User: How does this starting minibinder sit on its target, ribonuclease P protein component 2 from the DPANN group?

Target: MKRLLPSLKEKKRYLAFEIVSDDKFNKSDIANVINKEALKFMGTLDYGKAGVRIINANKNKGIIRVNNKFVNHLKTSLILITNIKNKNVIFKTVKVSGILNKLKEAK

Starting design: HEEEEEEIEEEQLEEALLALGVSKEQVRSFIEQMKEKLSKMSKSFMEKLLNKIMQEMGGQHDRPLEAMVRYMRVLLKKKQ

Co-folded model of the target and the binder:
């Protein structure tokens, strides 16, 4: 018998990220590349389970909400984002927390 | 024996990604996409990316990231 499903309620984590680039990008462009790469890595089923939600994304910083079981999946997929609108970028995971307010205070 | 080194590190990366619970098909697709993107990168940009991944690990053991670092180092040896 395999280890069971987790509880019926999802547990969420918040990932704070920064984009290292000479350029600034708007929320729509940032969200599109994050969602696209996460979907490519996880596939449709796991991406649906991960519940990736961009809480905010402005001036090359942001916060992503994700199911706790998929934090490492998300971190891995962000590495493959190497450009936005043909500009070189590097995504940096700043912090992961279960409490959104702690990420806002950290930066 | 560069061919053997690359195959070994790719296999290790595949195992590390499978340990996340991602399907074998998605892991293989991810690795193929990664290889395509890395082959198109300049040496200097790949070095920047590698350094960023190493900084993100911060000395912590992160199996997928460690495997990715090892694989990228093999590819960097091949880039001129």
């Amino acid at each position: 018998m395999k280890r069971l499903l987790p509880s019926l309620k999802e547990k969420k984590r918040y990932l704070a990220f920064e984009i290292v680039s000479d350029d600034k990008f708007n929320k729509s462009d940032i969200a599109n590349v994050i969602n696209k790469e996460a979907l490519k890595f996880m596939g449709t089923l796991d991406y649906g389970k991960a519940g990736v939600r961009i809480i905010n994304a402005n001036k090359n910083k942001g916060i992503i909400r994700v199911n706790n079981k998929f934090v490492n999946h998300l971190k891995t997929s962000l590495i493959l984002i190497t450009n936005i609108k043909n500009k070189n970028v590097i995504f940096k995971t700043v912090k992961v927390s279960g409490i959104l307010n702690k990420l806002k205070e950290a930066k | 024996h560069e061919e053997e080194e690359e195959e070994i590190e790719e296999e290790q990366l595949e195992e590390a990604l499978l340990a996340l619970g991602v399907s074998k098909e998605q892991v293989r697709s991810f690795i193929e996409q990664m290889k395509e993107k890395l082959s198109k990168m300049s040496k200097s940009f790949m070095e920047k990316l590698l350094n960023k991944i190493m900084q993100e690990m911060g000395g912590q053991h992160d199996r997928p990231l460690e495997a990715m670092v090892r694989y990228m180092r093999v590819l960097l040896k091949k880039k001129q």

Model: The structures and outcomes here are all computed, so experiments could tell a different story.

Binder Leu17, Leu20, Val22 and Phe30 gather around target Phe41, with Phe30 also reaching Thr76 and Leu80. Binder Ile53, Leu65 and Met68 cover target Ile79, while helix 3 meets the target strand carrying Ile90 and Thr93. Polar links include a salt bridge from binder Lys37 to target Glu37. Each step is made on, and compared with, the current lead, the best design so far.

User: What does F30M+L65V do?

Model: The modelled interaction gets weaker. Binder Phe30 in helix 2 and Leu65 in helix 4 normally cover the target's hydrophobic helical surface. The variant cannot be placed reliably, and neither replacement can be blamed alone.

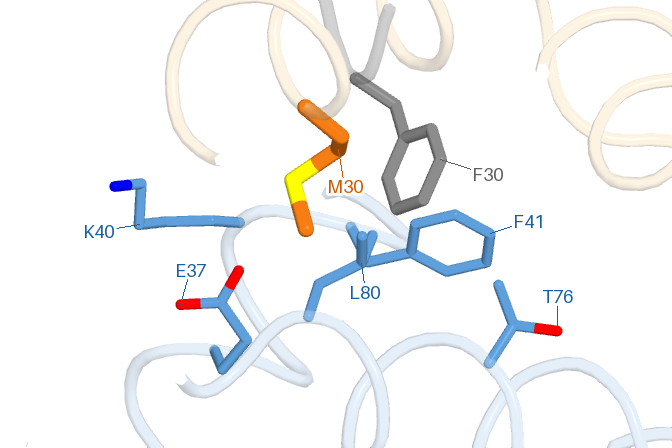
F30M beside target Phe41, Thr76 and Leu80, with the old side chain gray, the new one orange and target residues blue. The close-ups each come from a single predicted structure, whose polar contacts are dashed; the text counts only contacts that most of the models share.

User: What about Q55E?

Model: The modelled interface improves greatly, making this the current lead. Binder Gln55 in helix 3 has no lasting partner, whereas glutamate forms a salt bridge with target Lys92. Adding a complementary charge with little change in shape probably explains the gain.

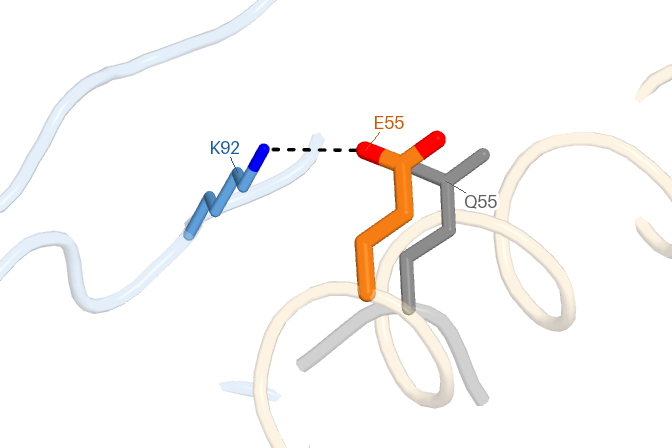
Q55E beside target Lys92.

User: And next door, E56I?

Model: The modelled interaction gets much weaker. Binder Glu56 hydrogen-bonds to the backbone and side chain of target Thr93, which isoleucine's side chain cannot do. With no dependable pose for the variant, though, the cause stays uncertain.

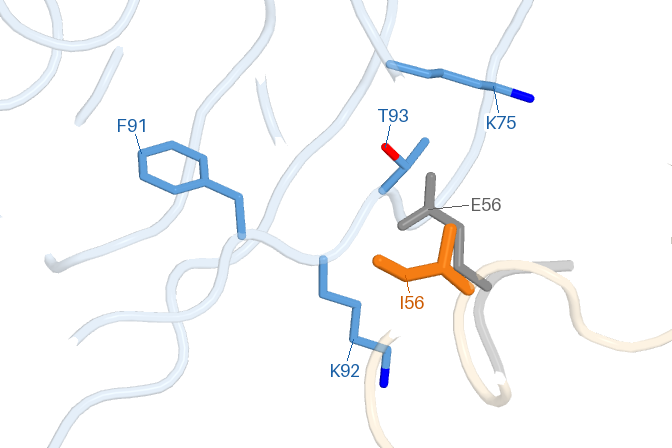
E56I near target Lys92 and Thr93.

User: How does L20R fare?

Model: The modelled interface deteriorates sharply. Binder Leu20 in helix 1 rests against target Phe41 and His73, and its backbone hydrogen-bonds to His73. The variant's placement is uncertain, but a long, charged side chain plausibly suits this aromatic patch poorly.

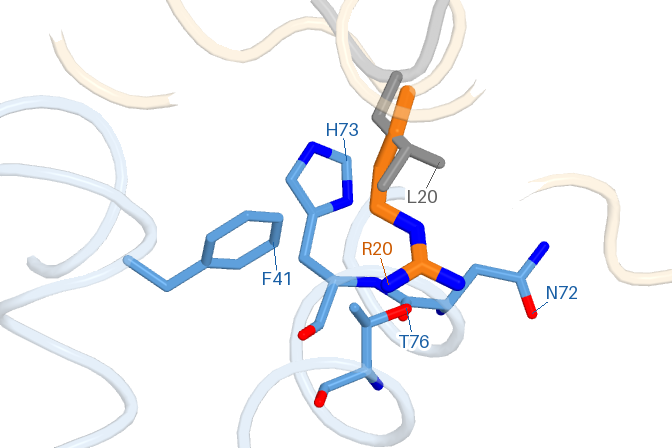
L20R laid onto the earlier design's pose, near target Phe41 and His73.

User: What happens with E56D?

Model: This weakens the modelled interaction. Aspartate touches target Lys92 and Thr93 and keeps the hydrogen bond to the Thr93 backbone, but loses the one to its side chain. Shorter reach may matter, although that is only an inference.

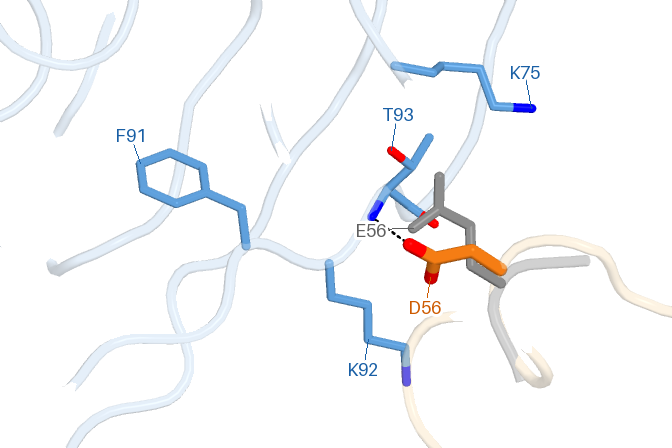
E56D near target Lys92 and Thr93.

User: And Q33D?

Model: The modelled interaction gets stronger, and the replacement is kept. In the preceding lead, binder Gln33 in helix 2 hydrogen-bonds to target Glu37 and Lys40. Aspartate makes a salt bridge with Lys40 and still touches target Leu80. That attraction apparently outweighs the like charges now close together: binder Asp33 with target Glu37, and binder Lys37 with target Lys40.

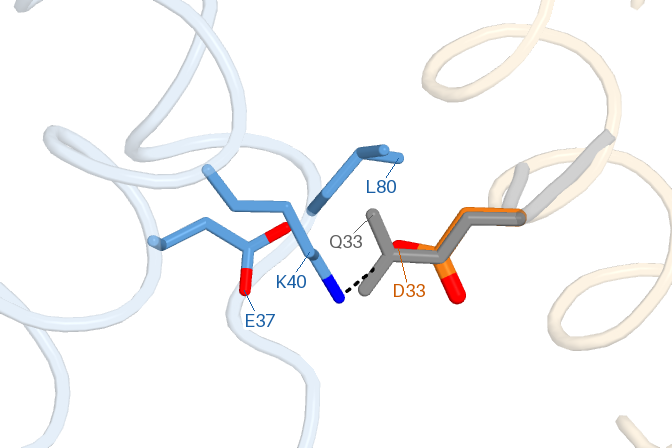
Q33D among target Glu37, Lys40 and Leu80.

User: What does E56N give?

Model: The modelled interface holds about level, so binder Glu56 stays. Asparagine makes the same contacts as aspartate, keeping only the backbone hydrogen bond to target Thr93. Losing the side-chain bond therefore cannot fully explain aspartate's setback; charge or the changed lead may contribute.

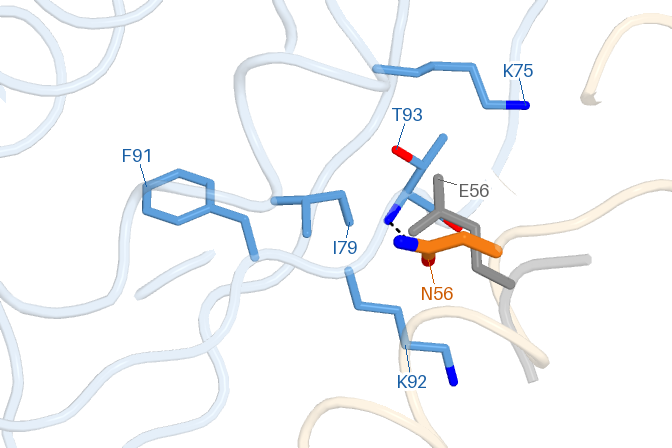
E56N near target Lys75, Lys92 and Thr93.

User: How about D33T?

Model: The modelled interaction is essentially unchanged, and binder Asp33 remains. Threonine still touches target Leu80 but gives up the bridge to target Lys40, while binder Lys37 loses its bridge to target Glu37. The like-charge pairings vanish too, so the effects may cancel.

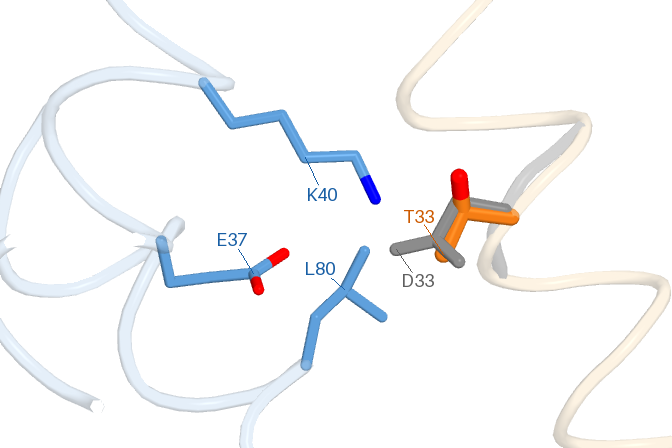
D33T among target Glu37, Lys40 and Leu80.

User: What comes of M41I?

Model: The modelled interface deteriorates badly. Binder Met41, in the loop after helix 2, lies against target Thr82, whereas isoleucine keeps no consistent contact. The shorter, branched side chain probably lacks methionine's flexible reach.

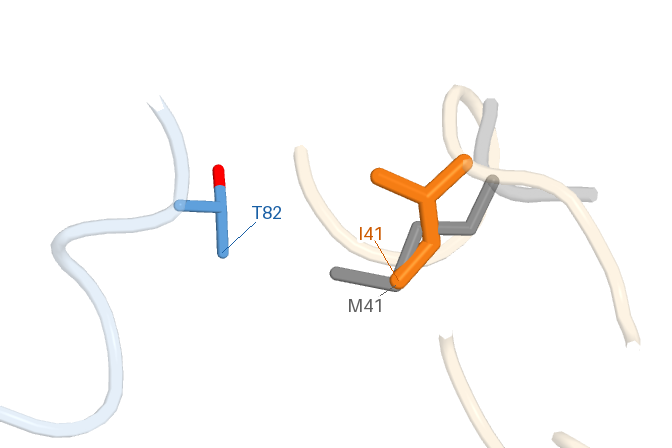
M41I near target Thr82.

User: And K52V?

Model: The modelled interface improves, and Val52 joins the current lead. This helix 3 position goes from touching target Val20 and Ile90 to touching Ile90 and Lys92. Valine plausibly offers a compact hydrophobic surface while removing a positive charge near the target's lysine.

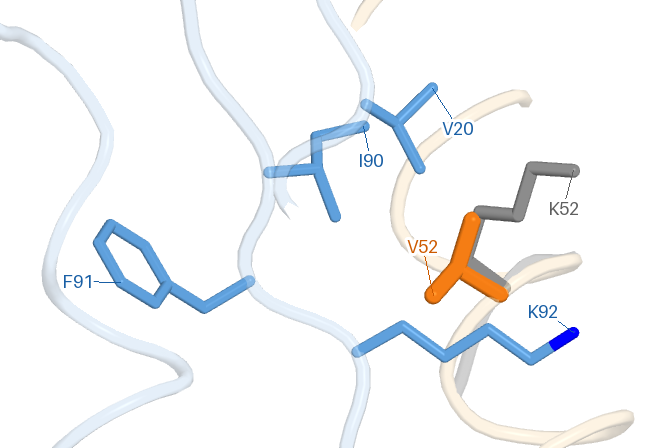
K52V beside target Val20, Ile90 and Lys92.

User: What does F30L+D62E do?

Model: The modelled interaction gets weaker. Binder Leu30 touches target Lys40 and Phe41 but loses phenylalanine's contacts with Thr76 and Leu80. At binder loop position 62, either acid forms a salt bridge with target Lys75. Binder Glu56 also loses its bond to the target Thr93 backbone. The missing ring is a plausible cause, but this step does not isolate it.

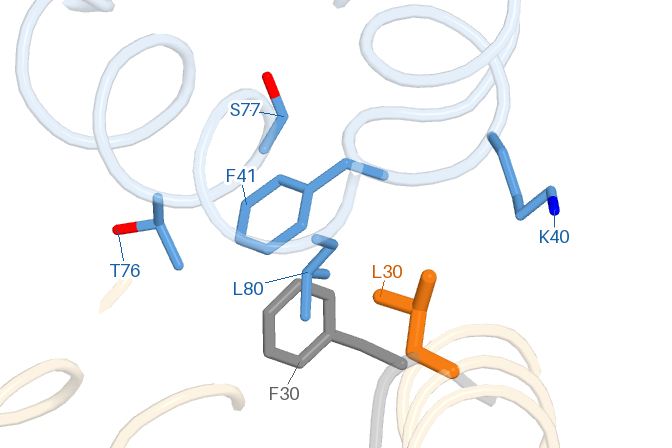
F30L near target Phe41, Thr76 and Leu80.

User: And F30M alone?

Model: Here the modelled interaction gets far weaker. Methionine retains only target Phe41, and binder Asp33 also slips off target Leu80. A flexible chain seems unable to replace a broad ring spanning the target's helices.

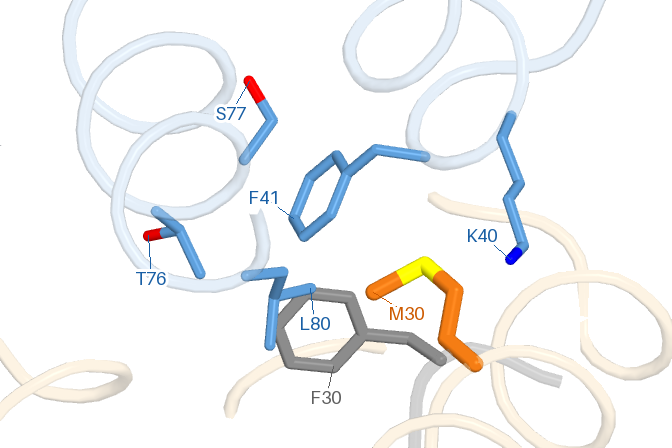
F30M near target Phe41, Thr76 and Leu80.

User: What about F30Y?

Model: The modelled interface fares about the same, so binder Phe30 stays. Tyrosine preserves the ring's contacts and adds a hydrogen bond to the target Thr76 backbone. That may be offset elsewhere, as binder Lys37 loses its salt bridge and binder Leu65 leaves target Ile79.

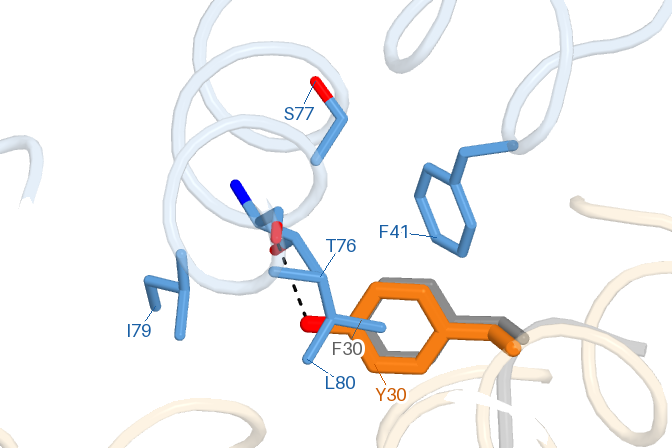
F30Y near target Phe41, Thr76, Ile79 and Leu80.

User: How does L17H+L65F turn out?

Model: The modelled interface deteriorates severely. Binder Phe65 keeps target Ile79 and adds Lys75, but binder His17 loses leucine's contact with target Phe41. Binder Leu20 also lets go of target Phe41 and His73. A more polar residue may loosen helix 1, or the bulkier ring may shift the binder; the two effects cannot be separated.

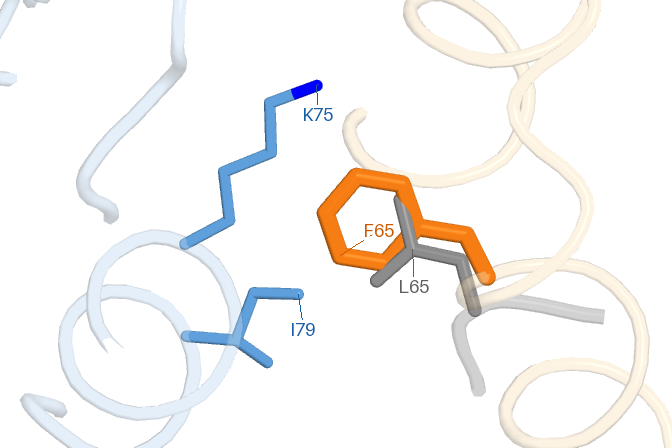
L65F beside target Lys75 and Ile79.

User: What happens with E2L+E56I?

Model: The modelled interaction gets stronger, and both replacements are carried forward. Binder position 2, in helix 1, has no persistent target contact before or after. Binder Ile56 trades glutamate's hydrogen bonds for nonpolar contact with target Lys92 and Thr93, and binder Glu55 now also nestles against that lysine. E56I alone does much worse on an earlier lead, but this variant differs by Q33D and K52V as well as E2L. The contacts do not explain the reversal.

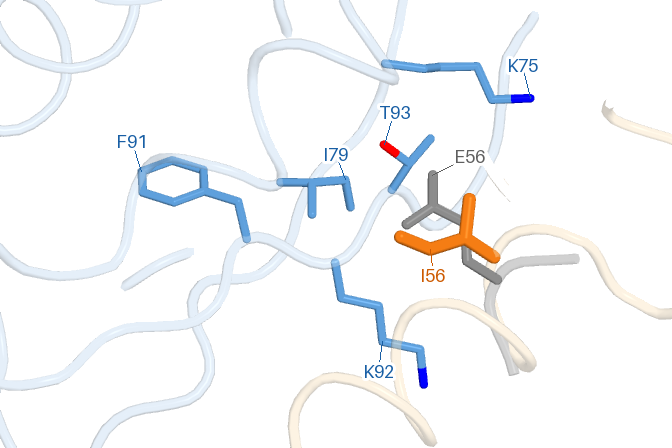
E56I near target Ile79, Lys92 and Thr93.

User: And S39K?

Model: The modelled interaction hardly changes, and the current lead stands. Neither serine nor lysine at this helix 2 position engages the target consistently, which fits the neutral result.

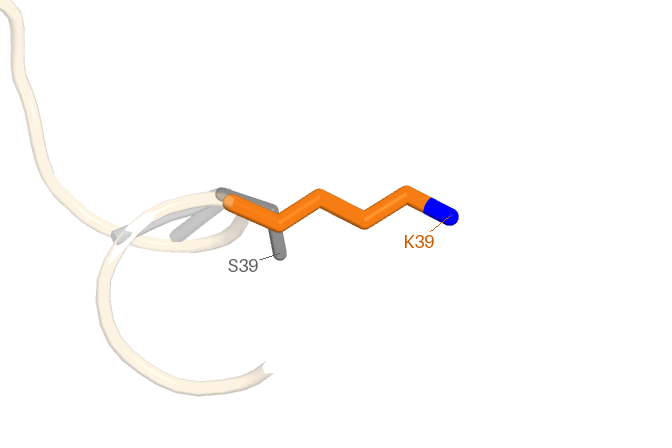
S39K, with no target residue close enough to be drawn.

User: What does Q26N+H61P give?

Model: There is little change in the modelled interface, so neither is kept. Binder Gln26 in helix 2 only grazes target Lys40 through Gly43, whereas asparagine hydrogen-bonds to the Phe41 backbone. Binder loop position 61 has no regular partner either way. Binder Leu20 gains target Asn72 while binder Leu17 loses target Phe41, possibly an even trade overall.

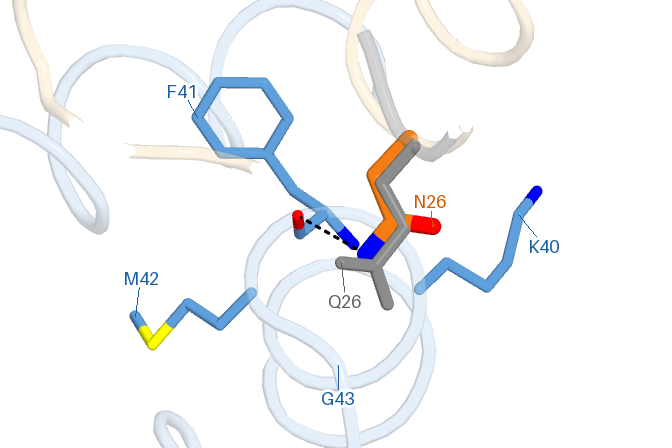
Q26N near target Lys40, Phe41, Met42 and Gly43.

User: How about K37R?

Model: The modelled interaction stays about as strong, and lysine remains. From helix 2, arginine keeps the bridge to target Glu37, the hydrogen bond to the Leu80 backbone and the closeness to positive Lys40. It also leans on target Leu80 as binder Asp33 loses that contact, so either basic residue seems to serve.

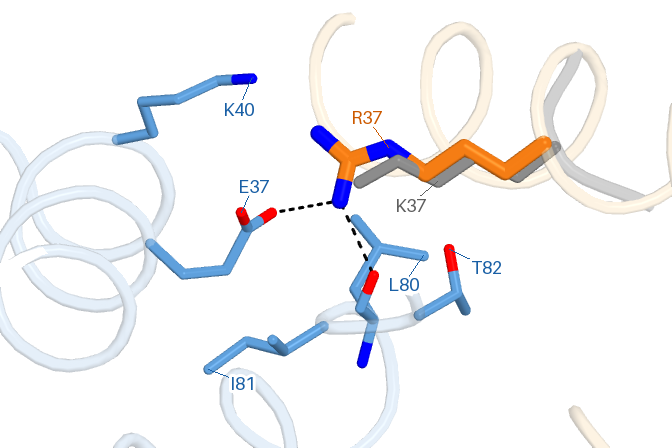
K37R among target Glu37, Lys40 and Leu80.

User: And F45L?

Model: The modelled interface is much the same, and the replacement is dropped. Binder Phe45 in helix 3 lies against target Asn88 and Ile90, which the smaller leucine only brushes. New contacts may compensate: binder Gln26 bonds to the target Lys40 backbone, and binder Lys37 reaches target Thr82.

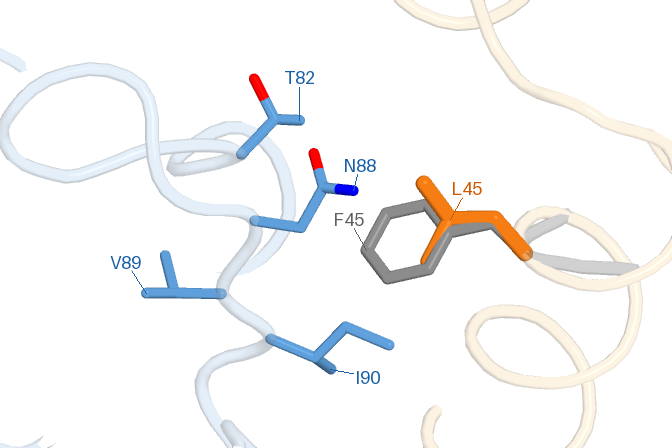
F45L near target Asn88 and Ile90.

User: Which design is best overall?

Model: The one carrying E2L+Q33D+K52V+Q55E+E56I. Its interface is confidently predicted, and its modelled interaction is far stronger than the starting design's.

Final design: HLEEEEEIEEEQLEEALLALGVSKEQVRSFIEDMKEKLSKMSKSFMEKLLNVIMEIMGGQHDRPLEAMVRYMRVLLKKKQ

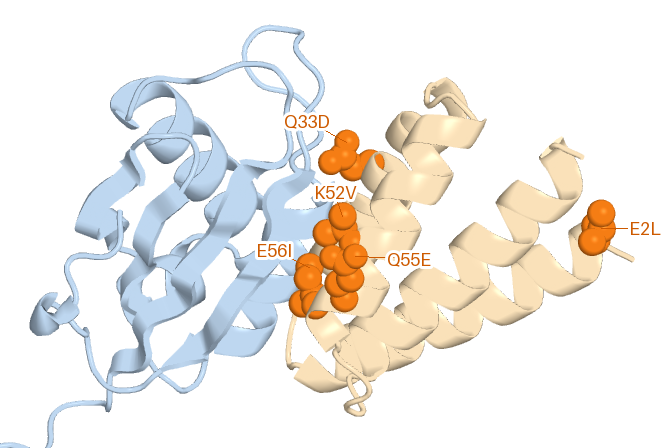
The final complex, with the target pale blue, the binder pale orange and side chains that differ from the start as orange spheres.

User: So what does this target want from a binder?

Model: The predictions favor hydrophobic cover over target Phe41, Ile79, Leu80 and Ile90. On the binder, that means an aromatic ring at 30, leucines at 17 and 20, and compact valine at 52, supported by nonpolar residues at 34, 49, 53, 65 and 68. Methionine at 41 reaches target Thr82.

Around that core, they favor acids facing the target's lysines: binder Glu55 with Lys92 above all, Asp33 with Lys40 (though threonine does about as well), and Asp62 with Lys75. Either lysine or arginine at binder position 37 suits target Glu37.

On the binder, they disfavor losing the ring at 30, arginine at 20 and isoleucine at 41. Position 56 depends on context, so its side chain is best judged together with the rest of the sequence.